# Mutating a minibinder against archaeal FeoA

The starting design is an 89-residue minibinder that lays a strand and a helix against its target, the archaeal iron transport protein FeoA.

Target sequence: MTMESPRSIDRDCSDDSSVGSSVPVAFLKKGEYGKVVNISGKREIKTYLEGLGFIRGTSVRIINNDSSGHILEVKGSRIAIDDGMAMKIMVSL

Starting design: SVVEVMKPALKVLEEFSNVIGVKYVFVNVPGPFSSEFFKNKKDIKKAIKLLIKLLEFIIEEEKPSSKQKKKIEKAIKDLKEILKELEEN

In silico complex, binder last:
């Protein structure tokens, strides 16, 4: 039998039931990647980041990071963000 | 304002991105968000440091032509001078 749970099917797509596997993209190390789960923060910030490619399910890879911030790769673009913004982008591994 | 002081470097970034066909985007001084995010010198300093890091990364990874490299290095130099002034009253 597949690991499909009847409860998951019955409940809908509300994966926000606090999936414990999501972390801020800020926690990833160079070369690691994750898939976007959601973006927290103001609507304008969320809309802007989604326009850059941070859409649920999209892969994001850490190219470089240090105390000044992160350089990410998403959909072929290279995007520099600070730690505060990187804390708002939640990814699953 | 932070947008004004960083604008020449952001233009160099945009021009270079167009030349090589790889999109490089800086998200810390967003035009739509600038007044909300920069309340103090500490945040401005961090934004400048991140832009310098991105420009230095581009030199290392993309190996720009001699002309392009000089433009990027000038932008880095100008940003470092602004950063130094912000560390002084």

The binder's first strand pairs with the target's through backbone hydrogen bonds to R78 and A80, while its second helix covers target I63, I71 and A80. All structures and outcomes here are computed, not measured. Each candidate is made from, and compared with, the best design so far, called the template.

## Y24->F + V27->I + F57->I

Binder Y24 hydrogen-bonds to target R78, V27 touches target Y48, I79 and I81, and F57 covers target I63 and I71. What follows from changing all three?

Prediction: The candidate comes out about level, so the template stays. F24 and I27 lose most of their contact, while I57 adds target N64. A new salt bridge from binder E61 to target R78 may compensate.

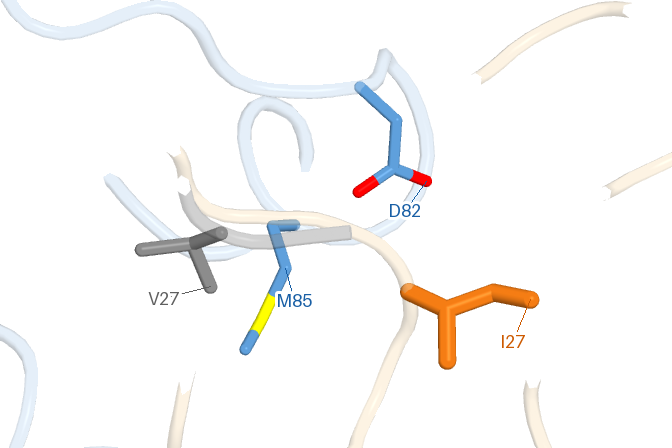
V27->I near target D82 and M85, with the old binder laid onto the new pose; old side chains are gray, new ones orange and target residues blue. These views use one predicted model apiece and draw its polar contacts as dashes; the discussion ignores those that don't recur across predictions.

## K49->R

Binder K49 only grazes target S68. Does arginine make a difference?

Prediction: Little changes, and the template stands. R49 has the same charge and the same marginal contact.

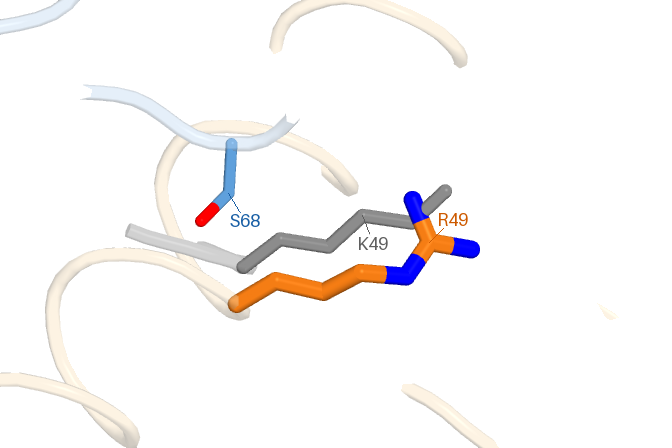
K49->R beside target S68.

## N28->G + K53->F + F57->W

Binder N28 hydrogen-bonds to target D82, K53 bonds to target N64, D66 and G69, and F57 rests on target I63 and I71. How do glycine and two new rings fare?

Prediction: This candidate comes out ahead and becomes the template. F53 lies against target N64, N65, D66 and I71, W57 adds target N64, and the G28 backbone bonds to target Y48. Broad ring packing may outweigh the lost polar bonds, though no mutation is isolated.

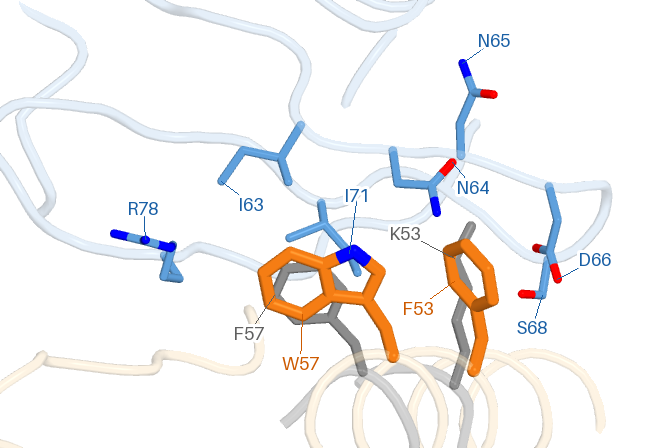
K53->F and F57->W among target I63, N64, D66 and I71.

## V22->R

Binder V22 brushes target G76 and R78. What does a long, positive side chain do here?

Prediction: The two designs finish about even, leaving the template in place. R22 packs against target R78, but their like charges may cancel the benefit.

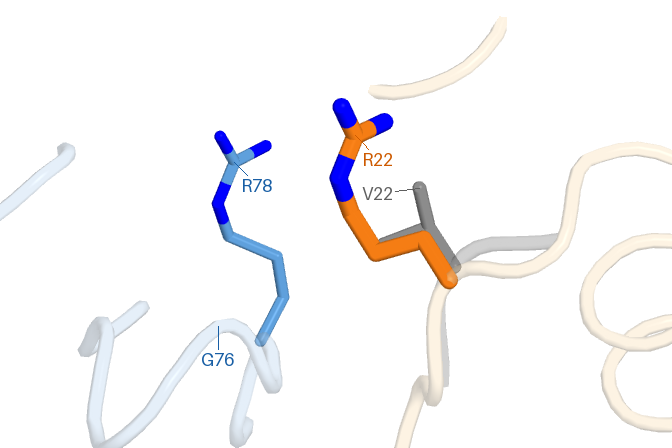
V22->R near target G76 and R78.

## L54->F

In the template, binder L54 touches target I71. Does an aromatic ring suit this spot?

Prediction: Phenylalanine comes out ahead and is carried forward. It reaches target R78 and A80 as well as I71, and binder W57 now meets target R78. The larger ring probably fills space that leucine leaves open.

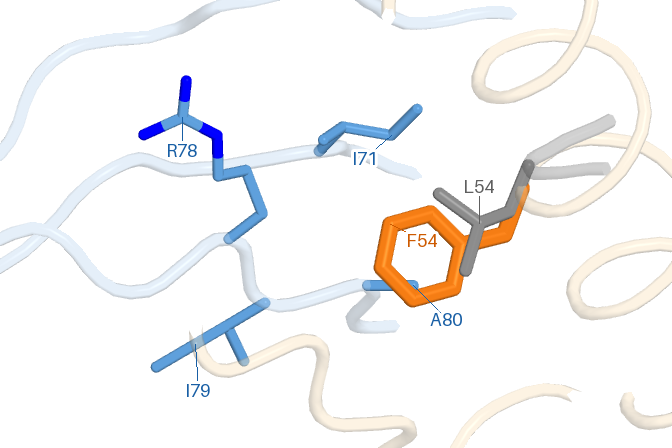
L54->F with target I71, R78 and A80.

## V22->R + F26->P + V29->A

Binder V22 now rests on target R78, F26 skims target Y48 and A80, and V29 touches target D82. What happens when these change together?

Prediction: The trio comes out ahead, giving a new template. R22 hydrogen-bonds to the backbone of target G76, P26 makes little contact, and A29 meets target G84 while its backbone bonds to target D82. Since V22->R alone was neutral earlier, the gain probably involves the other mutations.

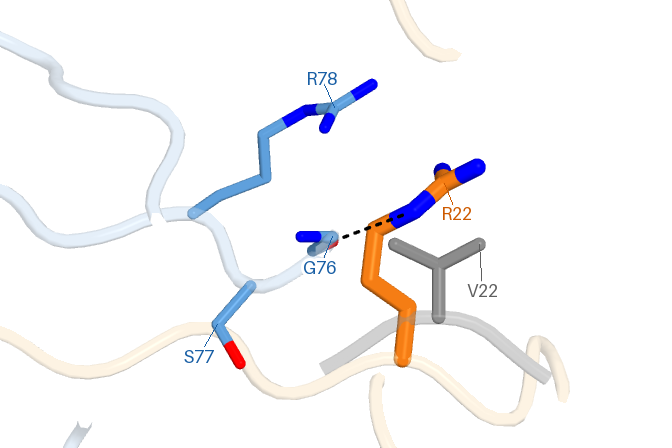
V22->R beside target G76, S77 and R78.

## K23->A + Y24->W + G28->S

Binder K23 pairs its backbone with target R78, Y24 leans on that arginine, and G28 is barely in contact with target D82 and M85. How does this set compare?

Prediction: It comes out behind and is dropped. The R78 contacts survive and S28 bonds to target D82, but binder V25 loses target L52 and I79. Disturbed strand packing may be the cost.

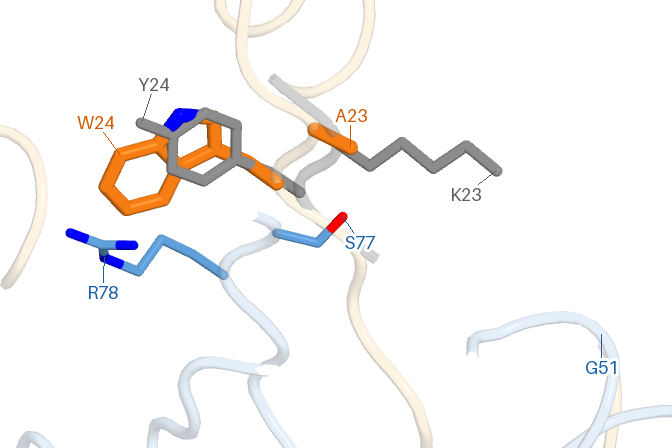
K23->A and Y24->W near target S77 and R78.

## R22->D + V25->L + L50->Q

Binder R22 bonds to target G76, V25 sits against target L52 and I79, and L50 covers target A80, I81 and D82. What comes of these substitutions?

Prediction: The candidate falls far behind the template. D22 loses the G76 bond, L25 keeps valine's partners, and Q50 trades packing on target A80 for a hydrogen bond to its backbone. Polar glutamine may suit this largely nonpolar patch poorly, and binder F53 also loses some packing.

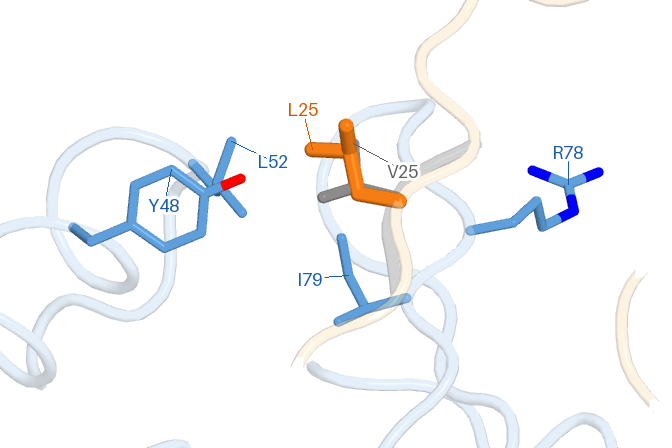
V25->L among target Y48, L52, R78 and I79.

## Y24->D + P26->I + A29->L

Binder Y24 contacts target R78, P26 grazes target A80, and A29 meets target D82 and G84. Where do these mutations leave the design?

Prediction: Far behind, with a shifted pose. D24 and I26 now pair with the backbone of target R78 in place of binder K23, and the L29 backbone bonds to target Y48. The strand appears to slip out of register, pulling binder V25 off target L52.

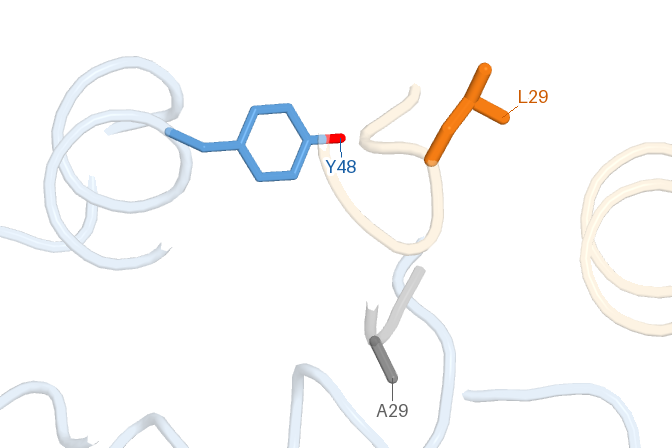
A29->L near target Y48, with the old binder laid onto the new pose.

## K23->P + V27->I + K49->R

Binder K23 pairs with target R78, V27 touches target Y48 and L49 and pairs with A80 and D82, and K49 skims target S68. What is the combined effect?

Prediction: Neither design pulls ahead, so the template remains. P23 keeps the backbone bond, probably through its carbonyl, and R49 stays peripheral. I27, branched like valine, retains target Y48 and A80 and gains I79, while losing L49 and D82.

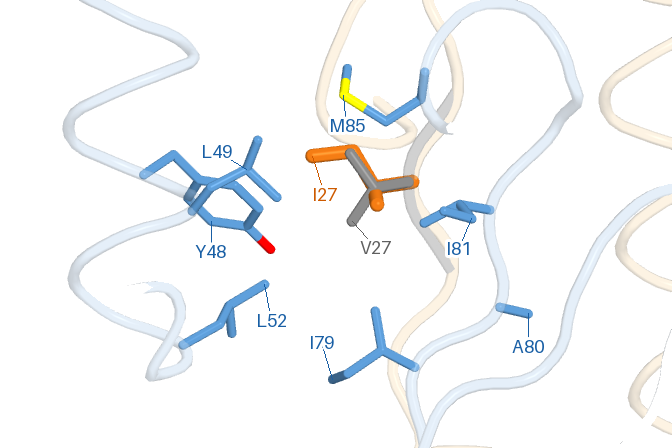
V27->I among target Y48, L49, I79 and A80.

## V25->I + A29->L + P32->K

Binder V25 contacts target L52 and I79, A29 meets target D82 and G84, and P32 rests on target Y48. How do longer side chains do?

Prediction: They come out behind the template. I25 loses target I79, and neither L29 nor K32 holds a steady contact. Leucine may be too bulky for alanine's place, although the blame cannot be separated.

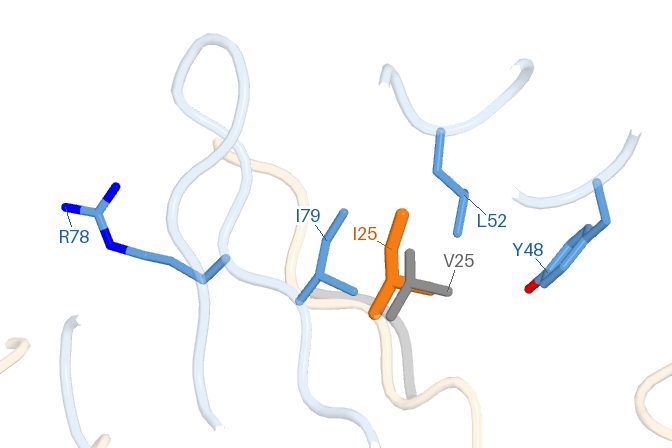
V25->I near target L52 and I79.

## E62->A

Binder E62 forms a salt bridge with target R78. What does alanine change?

Prediction: The result is essentially a tie, and E62 stays. A62 makes no lasting contact, so the bridge seems to add little, as is common for charges exposed to water.

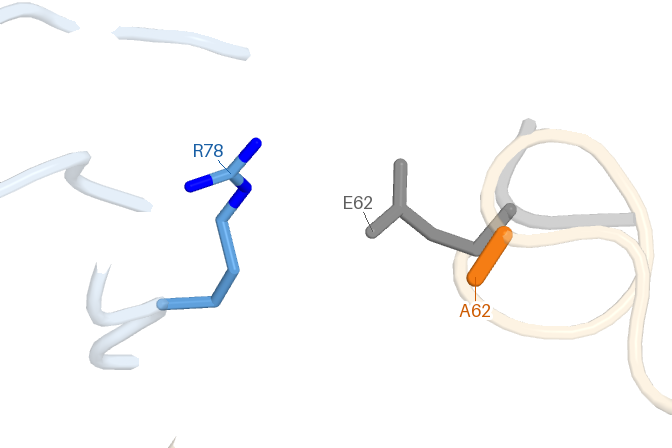
E62->A near target R78.

## Y24->I + V27->L + F53->T

Binder Y24 lies on target R78, V27 on target Y48 and L49, and F53 across target N64 to D66 and S68 to I71. How does a version without those two rings compare?

Prediction: It lands far behind. I24 hardly reaches target R78, L27 loses the backbone bond to target D82, and T53 offers just a hydrogen bond to target S68. Losing the broad cover of F53 is a plausible main cause.

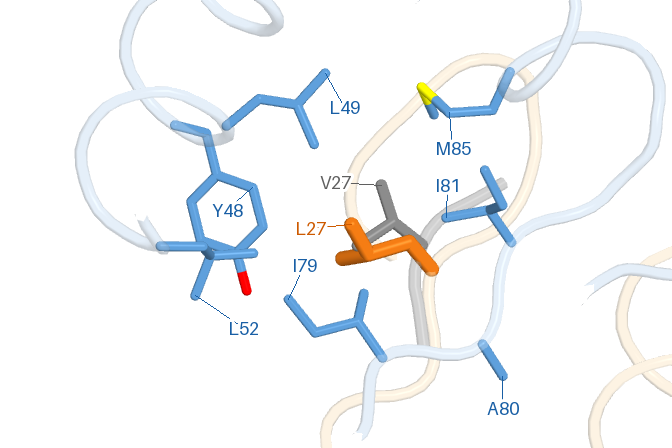
V27->L among target Y48, L49, A80 and I81.

## P26->L

Binder P26 makes only glancing contact with target A80. What does leucine bring?

Prediction: This mutation comes out behind. L26 also makes little contact, but the bonds from binder R22 to target G76 and from binder A29 to target D82 disappear. Proline may help by restraining the backbone.

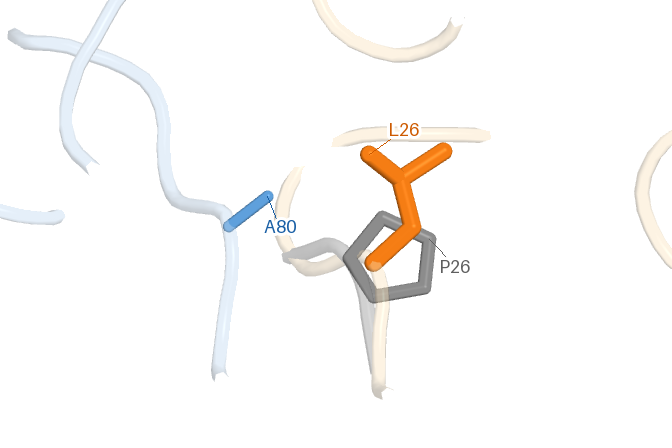
P26->L beside target A80.

## G31->W

Binder G31 just brushes target I45. How does tryptophan fare in this loop?

Prediction: The candidate comes out behind, although W31 packs against target E44, I45, Y48 and M85. The contacts do not explain this; perhaps the loop needs glycine's flexibility.

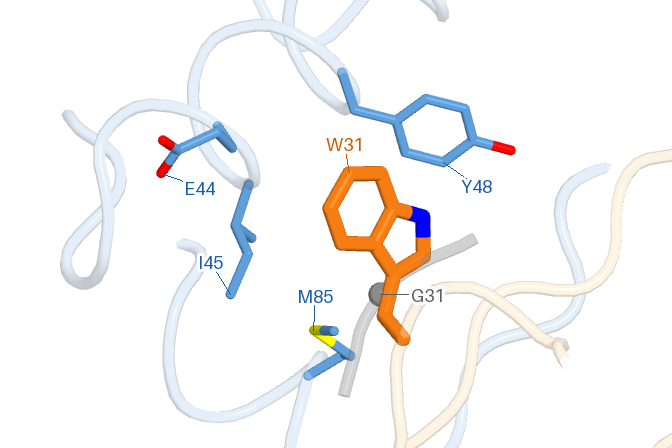
G31->W with target E44, I45, Y48 and M85.

## E36->M

Binder E36 sits near the like charge of target E44. Does a neutral side chain matter?

Prediction: The design holds about level, and the template is kept. M36 finds no steady partner and binder V27 loses target Y48, so removing the repulsion brings no apparent net gain.

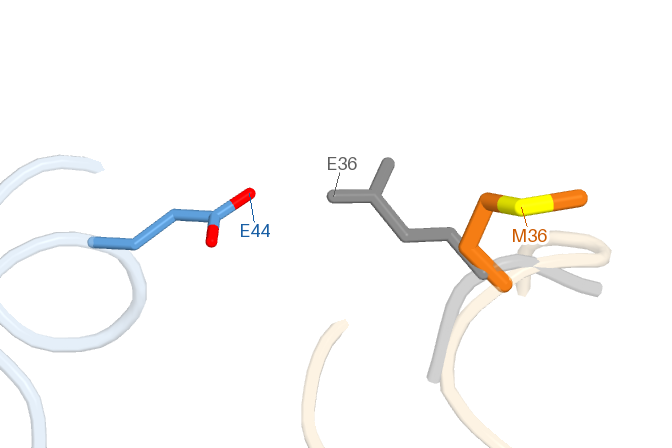
E36->M near target E44.

## V25->F + P32->L + F53->H

Binder V25 touches target L52 and I79, P32 touches target Y48, and F53 spans the target loop from N64 to I71. What do these replacements yield?

Prediction: They come out far behind. F25 and L32 keep the old partners, but H53 retains only target S68 and G69. The smaller, more polar ring probably covers the loop poorly, though the other mutations may contribute.

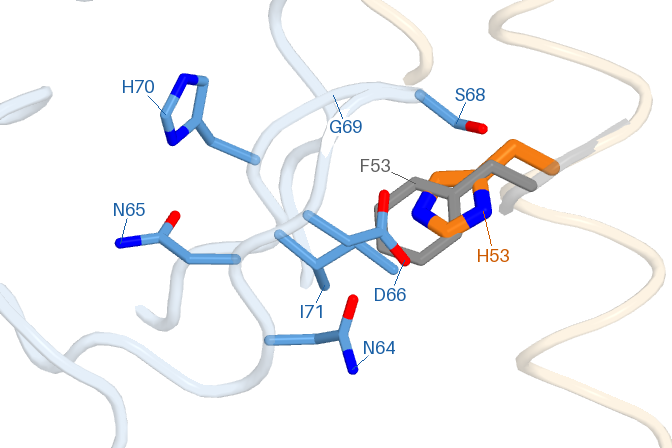
F53->H along target N64 to D66 and S68 to I71.

## V27->F + A29->Y + L50->R

Binder V27 and A29 both bond through their backbones to target D82, while L50 lies over target A80, I81 and D82. What do larger side chains do?

Prediction: The candidate trails far behind. R50 gains a salt bridge with target D82 but leaves A80 and I81, and neither F27 nor Y29 keeps its backbone bond to D82. Crowding and lost nonpolar packing probably outweigh the new charge pair.

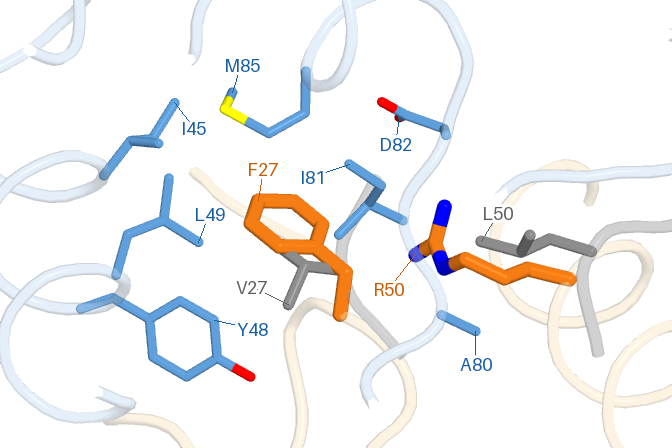
V27->F and L50->R near target Y48, A80, I81 and D82.

## What this target wants

The best design carries V22->R + F26->P + N28->G + V29->A + K53->F + L54->F + F57->W. It comes out far ahead of the start in the prediction, with a confidently modelled interface.

Final design: SVVEVMKPALKVLEEFSNVIGRKYVPVGAPGPFSSEFFKNKKDIKKAIKLLIFFLEWIIEEEKPSSKQKKKIEKAIKDLKEILKELEEN

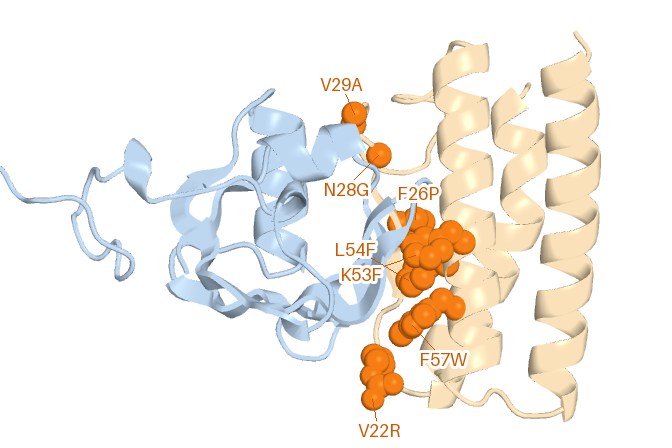
The final complex, with the target pale blue, the binder pale orange and side chains that differ from the start as orange spheres.

The predictions favor a binder strand paired with target R78, A80 and D82. Compact, branched side chains suit binder positions 25 and 27, facing target Y48, L49, L52 and I79. Around them, the favored design has R22 reaching target G76, Y24 on target R78, proline at 26 and small residues at 28, 29 and 31.

On the binder helix, they favor nonpolar L50 over target A80 and I81, and aromatic rings at 53, 54 and 57 around target I71. Of those rings, only F54 is shown to help on its own. Binder positions 36, 49 and 62 tolerate the substitutions tried.

The predictions argue against replacing P26 with leucine or G31 with tryptophan. On the weaker evidence of combined mutations, they also disfavor bulk at binder position 29, polar residues at 50, smaller polar residues at 53, and changes that shift the strand pairing.